Design review of an antibody Fv against a HicB-like antitoxin

The surface covered by this Fv consisted of a helix bearing acidic and hydrophobic side chains, a neighbouring strand with its flanking loops, and a lysine-bearing loop beyond the helix. The target was a HicB-like antitoxin domain-containing protein from a toxin-antitoxin system of the Terrabacteria group. All structures and binding effects described here were computed, and none was measured.

Target sequence: MKTNSQLKHQSLEYYLSLKYPMSIYPEEDGGYTVIIPDLPGCMSQGDNLEEAIENINEARELWIETVYCSGKKQIPLPSKLISIINS

Starting Fv: VH: EVQLVESGAEVKKPGSSVKVSCKASGYTFSSYPIHWVRQAPGQGLEWMGGIIPLTGRAYYAQKFQGRVTITADESTSTAYMELSSLRSEDTAVYYCARLPFVDVDGDDVWGQGTTVTVSS VL: QSALTQPASVSGSLGQSVTISCTGTSSDPLALYYFSWYQQHPGKAPNLMIYETNRASGVSNRFSGSKSGNTASLTISGLQAEDEADYYCSSLDSKYRIVFGGGTKLTVL

Computed backbone of the complex, before any changes:
């Protein structure tokens, strides 16, 4: 387990590189909503799946950058990664 | 005291550009996004875009993509918004602001507004 | 499009309650994420009243915000003369950009 001083080495680039699970919901109009459950409120939509994935990647970057720069909240690690490590 | 102070009013001709400055004081400039919101006479609020000063990453409303450039200078704690190819419908008050964005606390700070008038 | 629809005007009498609605489009059911409410008096910059379920610093408990489905609501109880202003809702659109509603003029009778 890393100490608080080792956590100070976690850069913005580190968090931007993490792989987060996504939830994808087809909509009645033929579009898609994508949510990143590990990042509260990180979600987006697109008219097709490719657009939705592009949009959620931009939303993820905005979410992570905003929260990182604020310094007020810890950025959650991907829950799937934590589950694999602990098993 | 947290403050955002904008540059003075501008009168511009159609087809030209305007650059409005927003100087921040009283807080750590790099820790908060700066947003630009305009309001045409008798009209509602319209978000134009924002910037994260630490990274220089700017985000734009689709309507303004390609016409607006938002930048930040950490050394002077100043954000800038440049709007090009001005038209008469760009006549508005332009605000810079710290706004709630993403999962960051919900305090707001507004500049006093910069009146930009576009006329022939 | 992630337009937010507000009524153009709402009125209420001193001491009564009013509710201002803000509805996202049906093609964007999550458009009201990170929603907020702003008050604007004539000639002045807007002022944050509500961010999600929280009142901004210094805002009277007469102001409350709620959301049900694709509609956010601002409720102002115990109307006072100084509540007469324009009110704007705001949220993120499907591309994670800030959008504002068209605004509602509140008249206090």

HC and LC mark the binder's heavy and light chains, each numbered sequentially rather than by an antibody scheme; residues without a chain label are the target's. In the starting model, the HC loops lay along the helix and reached K72 and K73, while the LC loops covered P40 to Q45 and the earlier turns of the helix. Each trial was built on and compared with the reference, meaning the best design up to that point.

Trial 1. Incorporating HC Y59F, HC D103R and LC R97S reduced predicted affinity. The variant could not be placed reliably on the target. In the reference, HC Y59 hydrogen-bonded to E65, HC D103 paired with K73, and LC R97 paired with E58. The substitutions removed the groups responsible and probably set like charges together at K73, but their effects could not be separated.

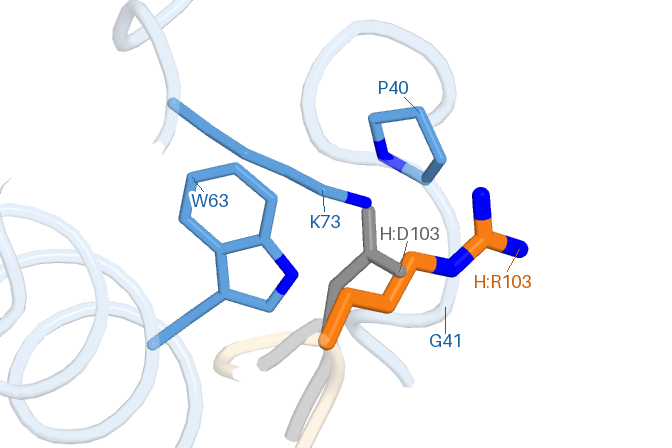
HC D103R is shown with target P40, G41, W63 and K73, with the old side chain gray, the new one orange and target residues blue. In every panel, a dashed line is a polar contact in that particular model; the discussion ignores those that don't recur across predictions.

Trial 2. The LC Y33L variant gave roughly equal predicted affinity and was not kept. Leucine still rested against M43 but gave up the tyrosine's packing and backbone hydrogen bond at G41. Contacts shifted elsewhere, including a new hydrogen bond from LC Y96 to the C42 backbone, which may have compensated.

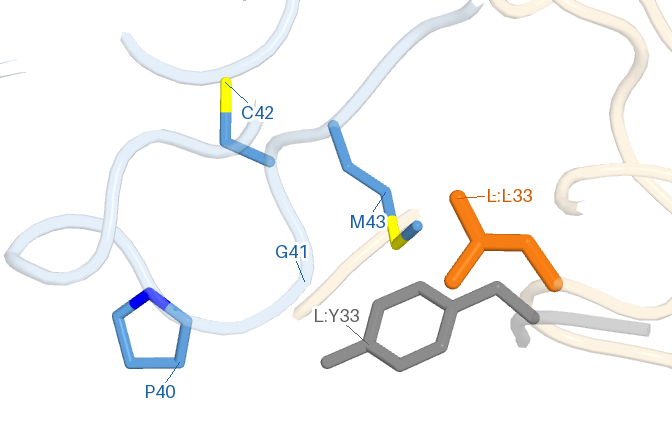
LC Y33L is shown with target P40, G41, C42 and M43.

Trial 3. When LC L30V was made, predicted binding stayed about level, and the reference stood. The shorter side chain left M43 and only grazed Q45. HC F101 gained contact with W63, while HC V102 left T66 and LC K95 lost its salt bridge to E51, an apparently even exchange.

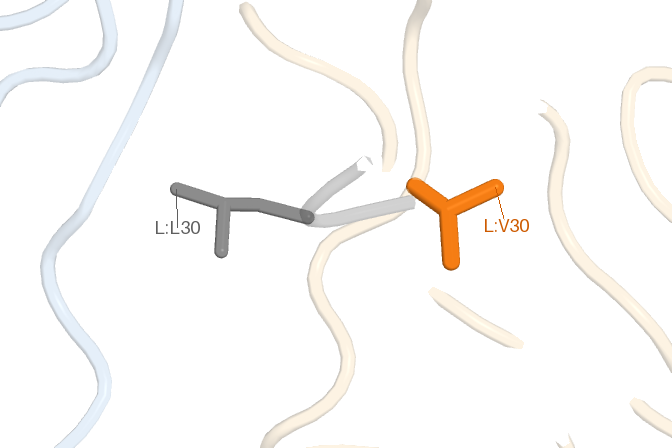
LC L30V is shown with the old binder laid onto the new pose and no target residue close enough to draw.

Trial 4. Introducing HC Y59D lowered predicted affinity. No dependable pose emerged. The tyrosine had lain against L62 and hydrogen-bonded to E65, so aspartate probably both uncovered a hydrophobic side chain and brought negative charge to an acidic stretch of helix.

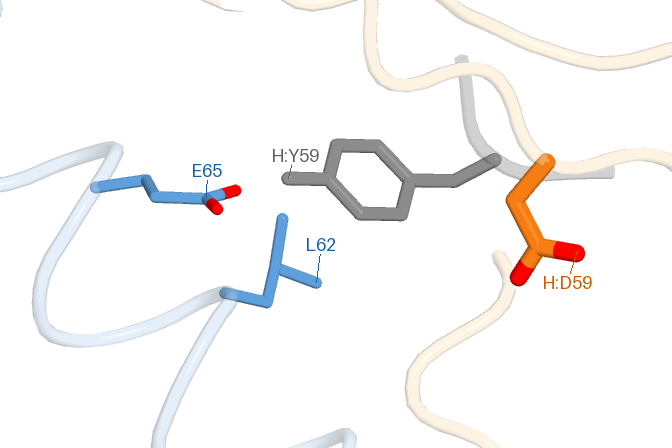
HC Y59D is shown with target L62 and E65.

Trial 5. The LC S94T variant showed a predicted loss of affinity. Its binding geometry was uncertain. The serine in CDR-L3 had made a backbone hydrogen bond with S44, which threonine could in principle retain. Branching at the beta carbon may have crowded the strand, though the contacts did not establish a cause.

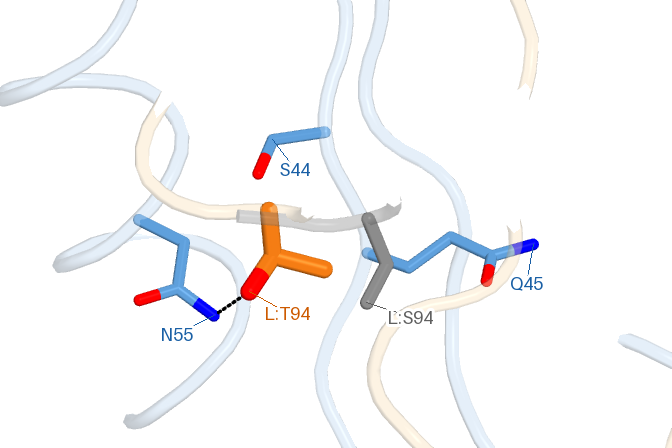
LC S94T is shown with target S44, Q45 and N55.

Trial 6. With HC S31L, HC D103E and LC Y34G in place, predicted binding went down. The model settled on no trustworthy complex. Glycine removed a ring that had touched G41 and hydrogen-bonded to W63 and the P40 backbone. Glutamate lengthened the partner of K73, and leucine added bulk near C69 and S70. Any of these could have contributed.

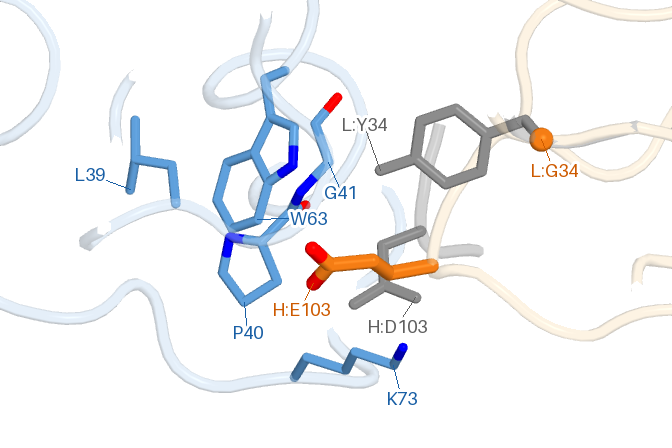
HC D103E and LC Y34G are laid onto the earlier pose beside target L39, P40, G41, W63 and K73.

Trial 7. Incorporating LC Y96W greatly boosted predicted affinity, and the variant became the reference. Tryptophan kept the tyrosine's contacts with C42, A59 and L62, reached W63 as well, and hydrogen-bonded to the backbone of M43 instead of G41. The larger indole probably filled the hydrophobic space between strand and helix better while still offering a hydrogen-bond donor. Elsewhere, HC S31 gained a hydrogen bond to the C69 backbone, HC R57 paired with E58, and LC K95 moved from E51 to N55.

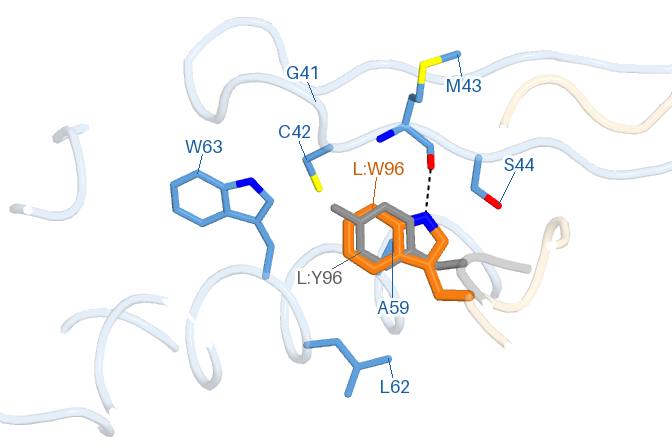
LC Y96W is shown with target G41 to S44, A59, L62 and W63.

Trial 8. The HC R57G variant produced a large predicted loss. It had no reliable bound pose. The arginine in CDR-H2 had formed salt bridges with E58, E61 and E65 and leaned on L62. Glycine offered this acidic cluster no countercharge and may also have loosened the loop.

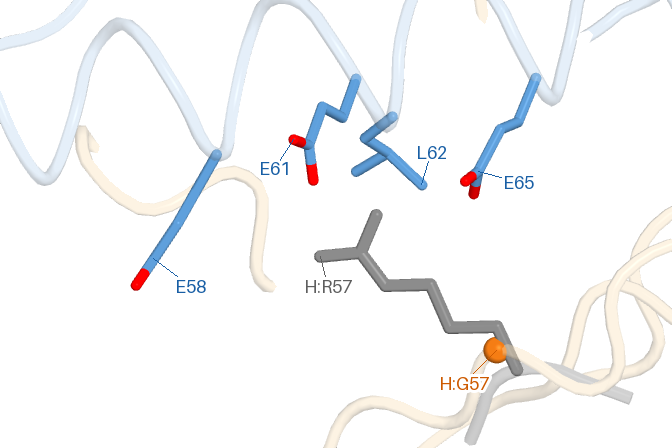
HC R57G is shown with target E58, E61, L62 and E65.

Trial 9. When HC Y32E was made, predicted binding hardly moved, and the substitution was not retained. A hydrogen bond to K72 became a salt bridge, but HC S31 lost its bond to C69 and HC V104 left S70. Those losses, or the cost of stripping water from charged groups, may have cancelled any benefit.

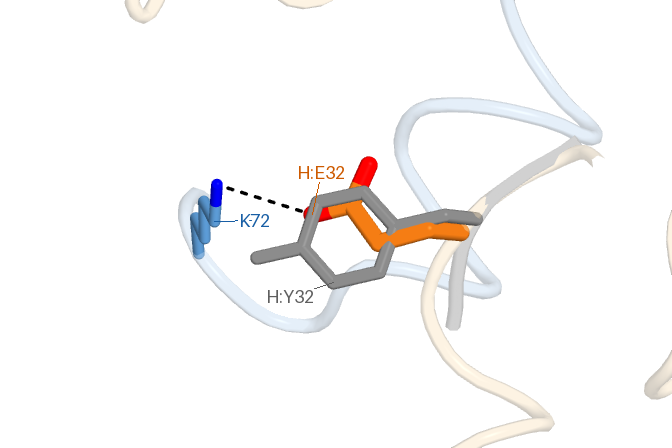
HC Y32E is shown with target K72.

Trial 10. Introducing LC K95R reduced predicted affinity. The lysine's hydrogen bond to N55 gave way to a salt bridge with E58, while HC R57 lost its own bridge to E58 and LC L30 left M43. The new arginine appeared to compete for a partner the binder already held.

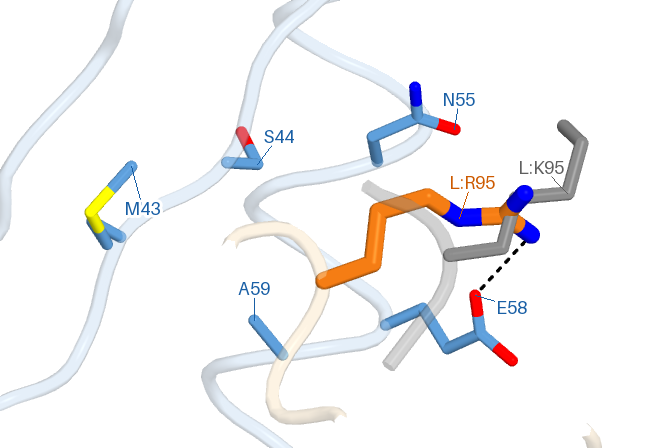
LC K95R is shown with target M43, S44, N55, E58 and A59.

Trial 11. The HC S31V variant showed a steep predicted loss. It could not be positioned with confidence. The serine in CDR-H1 had sat against S70 and hydrogen-bonded to the C69 backbone. A branched side chain with no hydroxyl was probably a poor match for this close approach to the end of the helix.

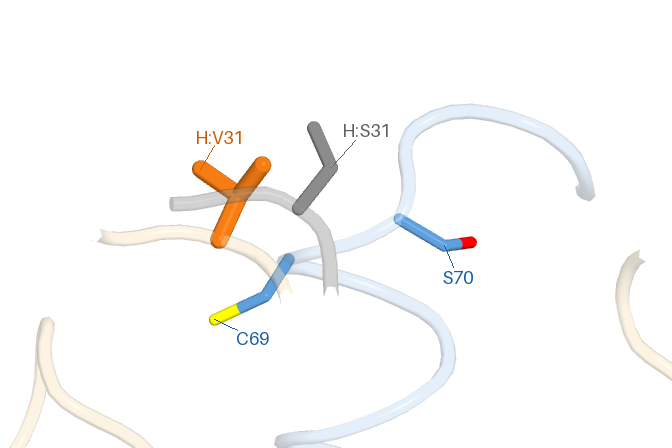
HC S31V is shown with target C69 and S70.

Trial 12. When LC L30V was made again, now alongside LC W96, predicted binding went up, and the variant became the reference. Valine gave up the M43 contact and found no stable replacement. HC S31, however, gained a main-chain hydrogen bond with S70, and HC F101 met L62. The benefit seemed indirect and, given the level result in trial 3, dependent on the surrounding sequence.

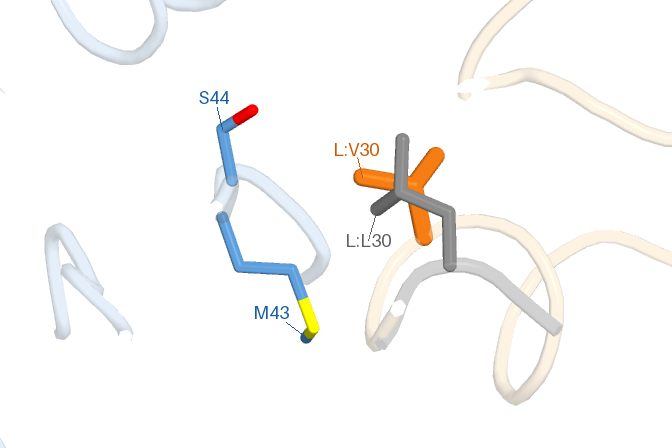
LC L30V is shown with target M43 and S44.

Trial 13. Incorporating HC V102N weakened predicted affinity. Valine in CDR-H3 had nestled against W63 and T66, whereas asparagine kept only W63. HC P33 also left T66, and LC Y34 no longer packed against G41. A polar amide probably suited this largely nonpolar patch less well.

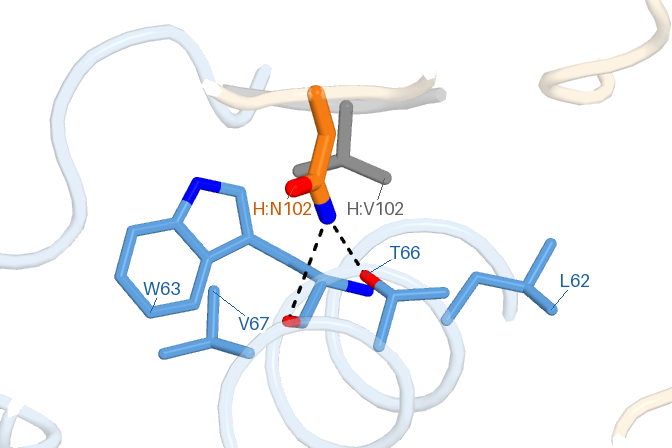
HC V102N is shown with target L62, W63, T66 and V67.

Trial 14. The variant combining LC P29E, LC S94G and LC K95S gave a large predicted loss. LC E29 lost the proline's packing against Q45, LC G94 made its backbone hydrogen bond with Q45 instead of S44, and LC S95 merely brushed N55, to which the lysine had bonded. LC W96 also lost its hydrogen bond to M43. Removing proline and adding glycine may have slackened both loops, but no substitution was tested alone.

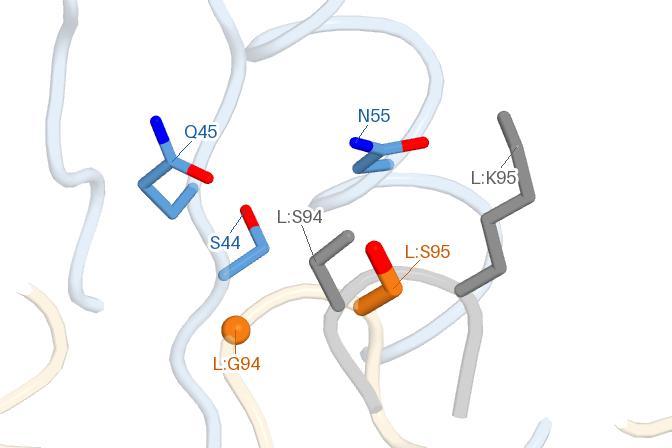
LC S94G and LC K95S are shown with target S44, Q45 and N55.

Trial 15. With HC I52F, LC Y34H and LC S94R in place, predicted binding rose, and all three entered the reference. HC F52 extended the isoleucine's contact with E65 to L62 and T66. LC H34 preserved the tyrosine's packing and hydrogen bond at G41. LC R94 kept the backbone bond to S44 and added salt bridges to D47 and E51. Both broader packing and new charge pairing were plausible contributors, though neither was isolated.

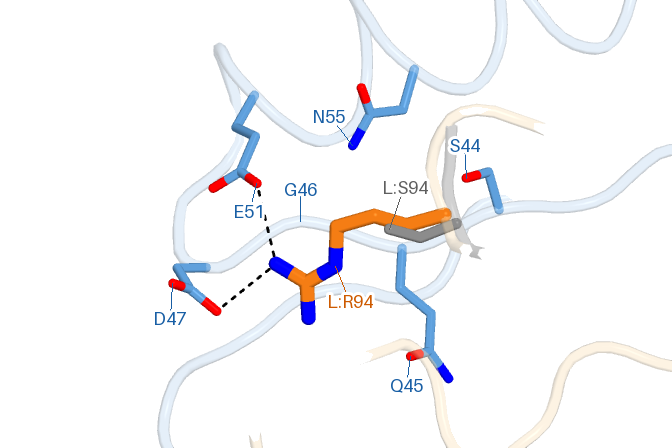
LC S94R is shown with target S44 to D47, E51 and N55.

Trial 16. Introducing LC W96D sharply reduced predicted affinity. No credible pose remained. The tryptophan had contacted G41, C42, A59, L62 and W63 and bonded to the M43 backbone. Aspartate would have left much of that space empty and placed a charge in hydrophobic surroundings, which probably explained the loss.

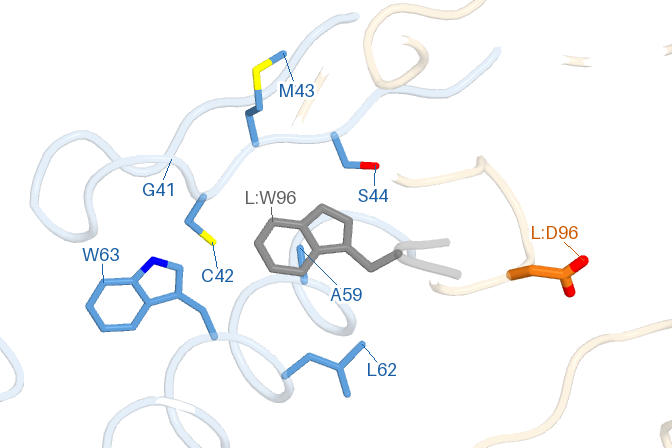
LC W96D is laid onto the earlier pose beside target G41 to S44, A59, L62 and W63.

Trial 17. The variant carrying LC Y33K, LC K95R and LC W96Y showed a predicted loss. LC K33 only skimmed G41, giving up the tyrosine's hold there and on M43, and LC R95 stayed as peripheral as the lysine had become. LC Y96 bonded to the G41 and M43 backbones but packed against only A59 and L62. Reduced aromatic packing probably outweighed a regained salt bridge between HC D103 and K73, although each substitution's share was unknown.

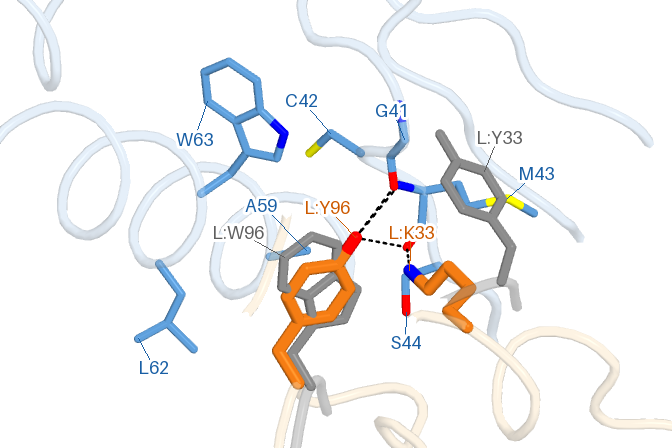
LC W96Y and LC Y33K are shown with target G41 to S44, A59, L62 and W63.

The best design overall was the reference from trial 15, carrying HC I52F, LC L30V, LC Y34H, LC S94R and LC Y96W. Its predicted binding was far better than that of the starting Fv, and its interface was modelled with confidence.

Final Fv: VH: EVQLVESGAEVKKPGSSVKVSCKASGYTFSSYPIHWVRQAPGQGLEWMGGIFPLTGRAYYAQKFQGRVTITADESTSTAYMELSSLRSEDTAVYYCARLPFVDVDGDDVWGQGTTVTVSS VL: QSALTQPASVSGSLGQSVTISCTGTSSDPVALYHFSWYQQHPGKAPNLMIYETNRASGVSNRFSGSKSGNTASLTISGLQAEDEADYYCSSLDRKWRIVFGGGTKLTVL

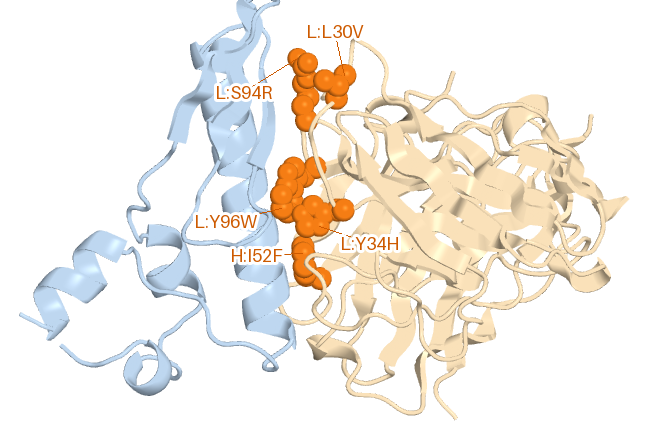
The final complex is shown with the target pale blue, the binder pale orange and side chains that differ from the start as orange spheres.

For this target, the predictions most clearly favored tryptophan at LC 96, lodged among C42, A59, L62 and W63 and bonded to the M43 backbone. Single substitutions also supported arginine at HC 57 facing the acidic helix around E65, a small polar serine at HC 31 beside S70, tyrosine at HC 59 over L62, and a nonpolar valine at HC 102 against W63 and T66. Phenylalanine at HC 52, histidine at LC 34 and arginine at LC 94, the last reaching D47 and E51, were favored as a set. Valine at LC 30 helped only once LC W96 was present.

The predictions disfavored aspartate in place of the aromatic rings near L62, loss of the HC 57 side chain, and the beta-branched residues tried at HC 31 and LC 94. A new salt bridge was not enough in itself, since glutamate at HC 32 changed little and arginine at LC 95 did worse when it took over E58. Overall, they favored large aromatic side chains on the hydrophobic centre, hydrogen bonds to the backbone from G41 to Q45, and positive charges directed at acidic residues that had no other partner on the binder.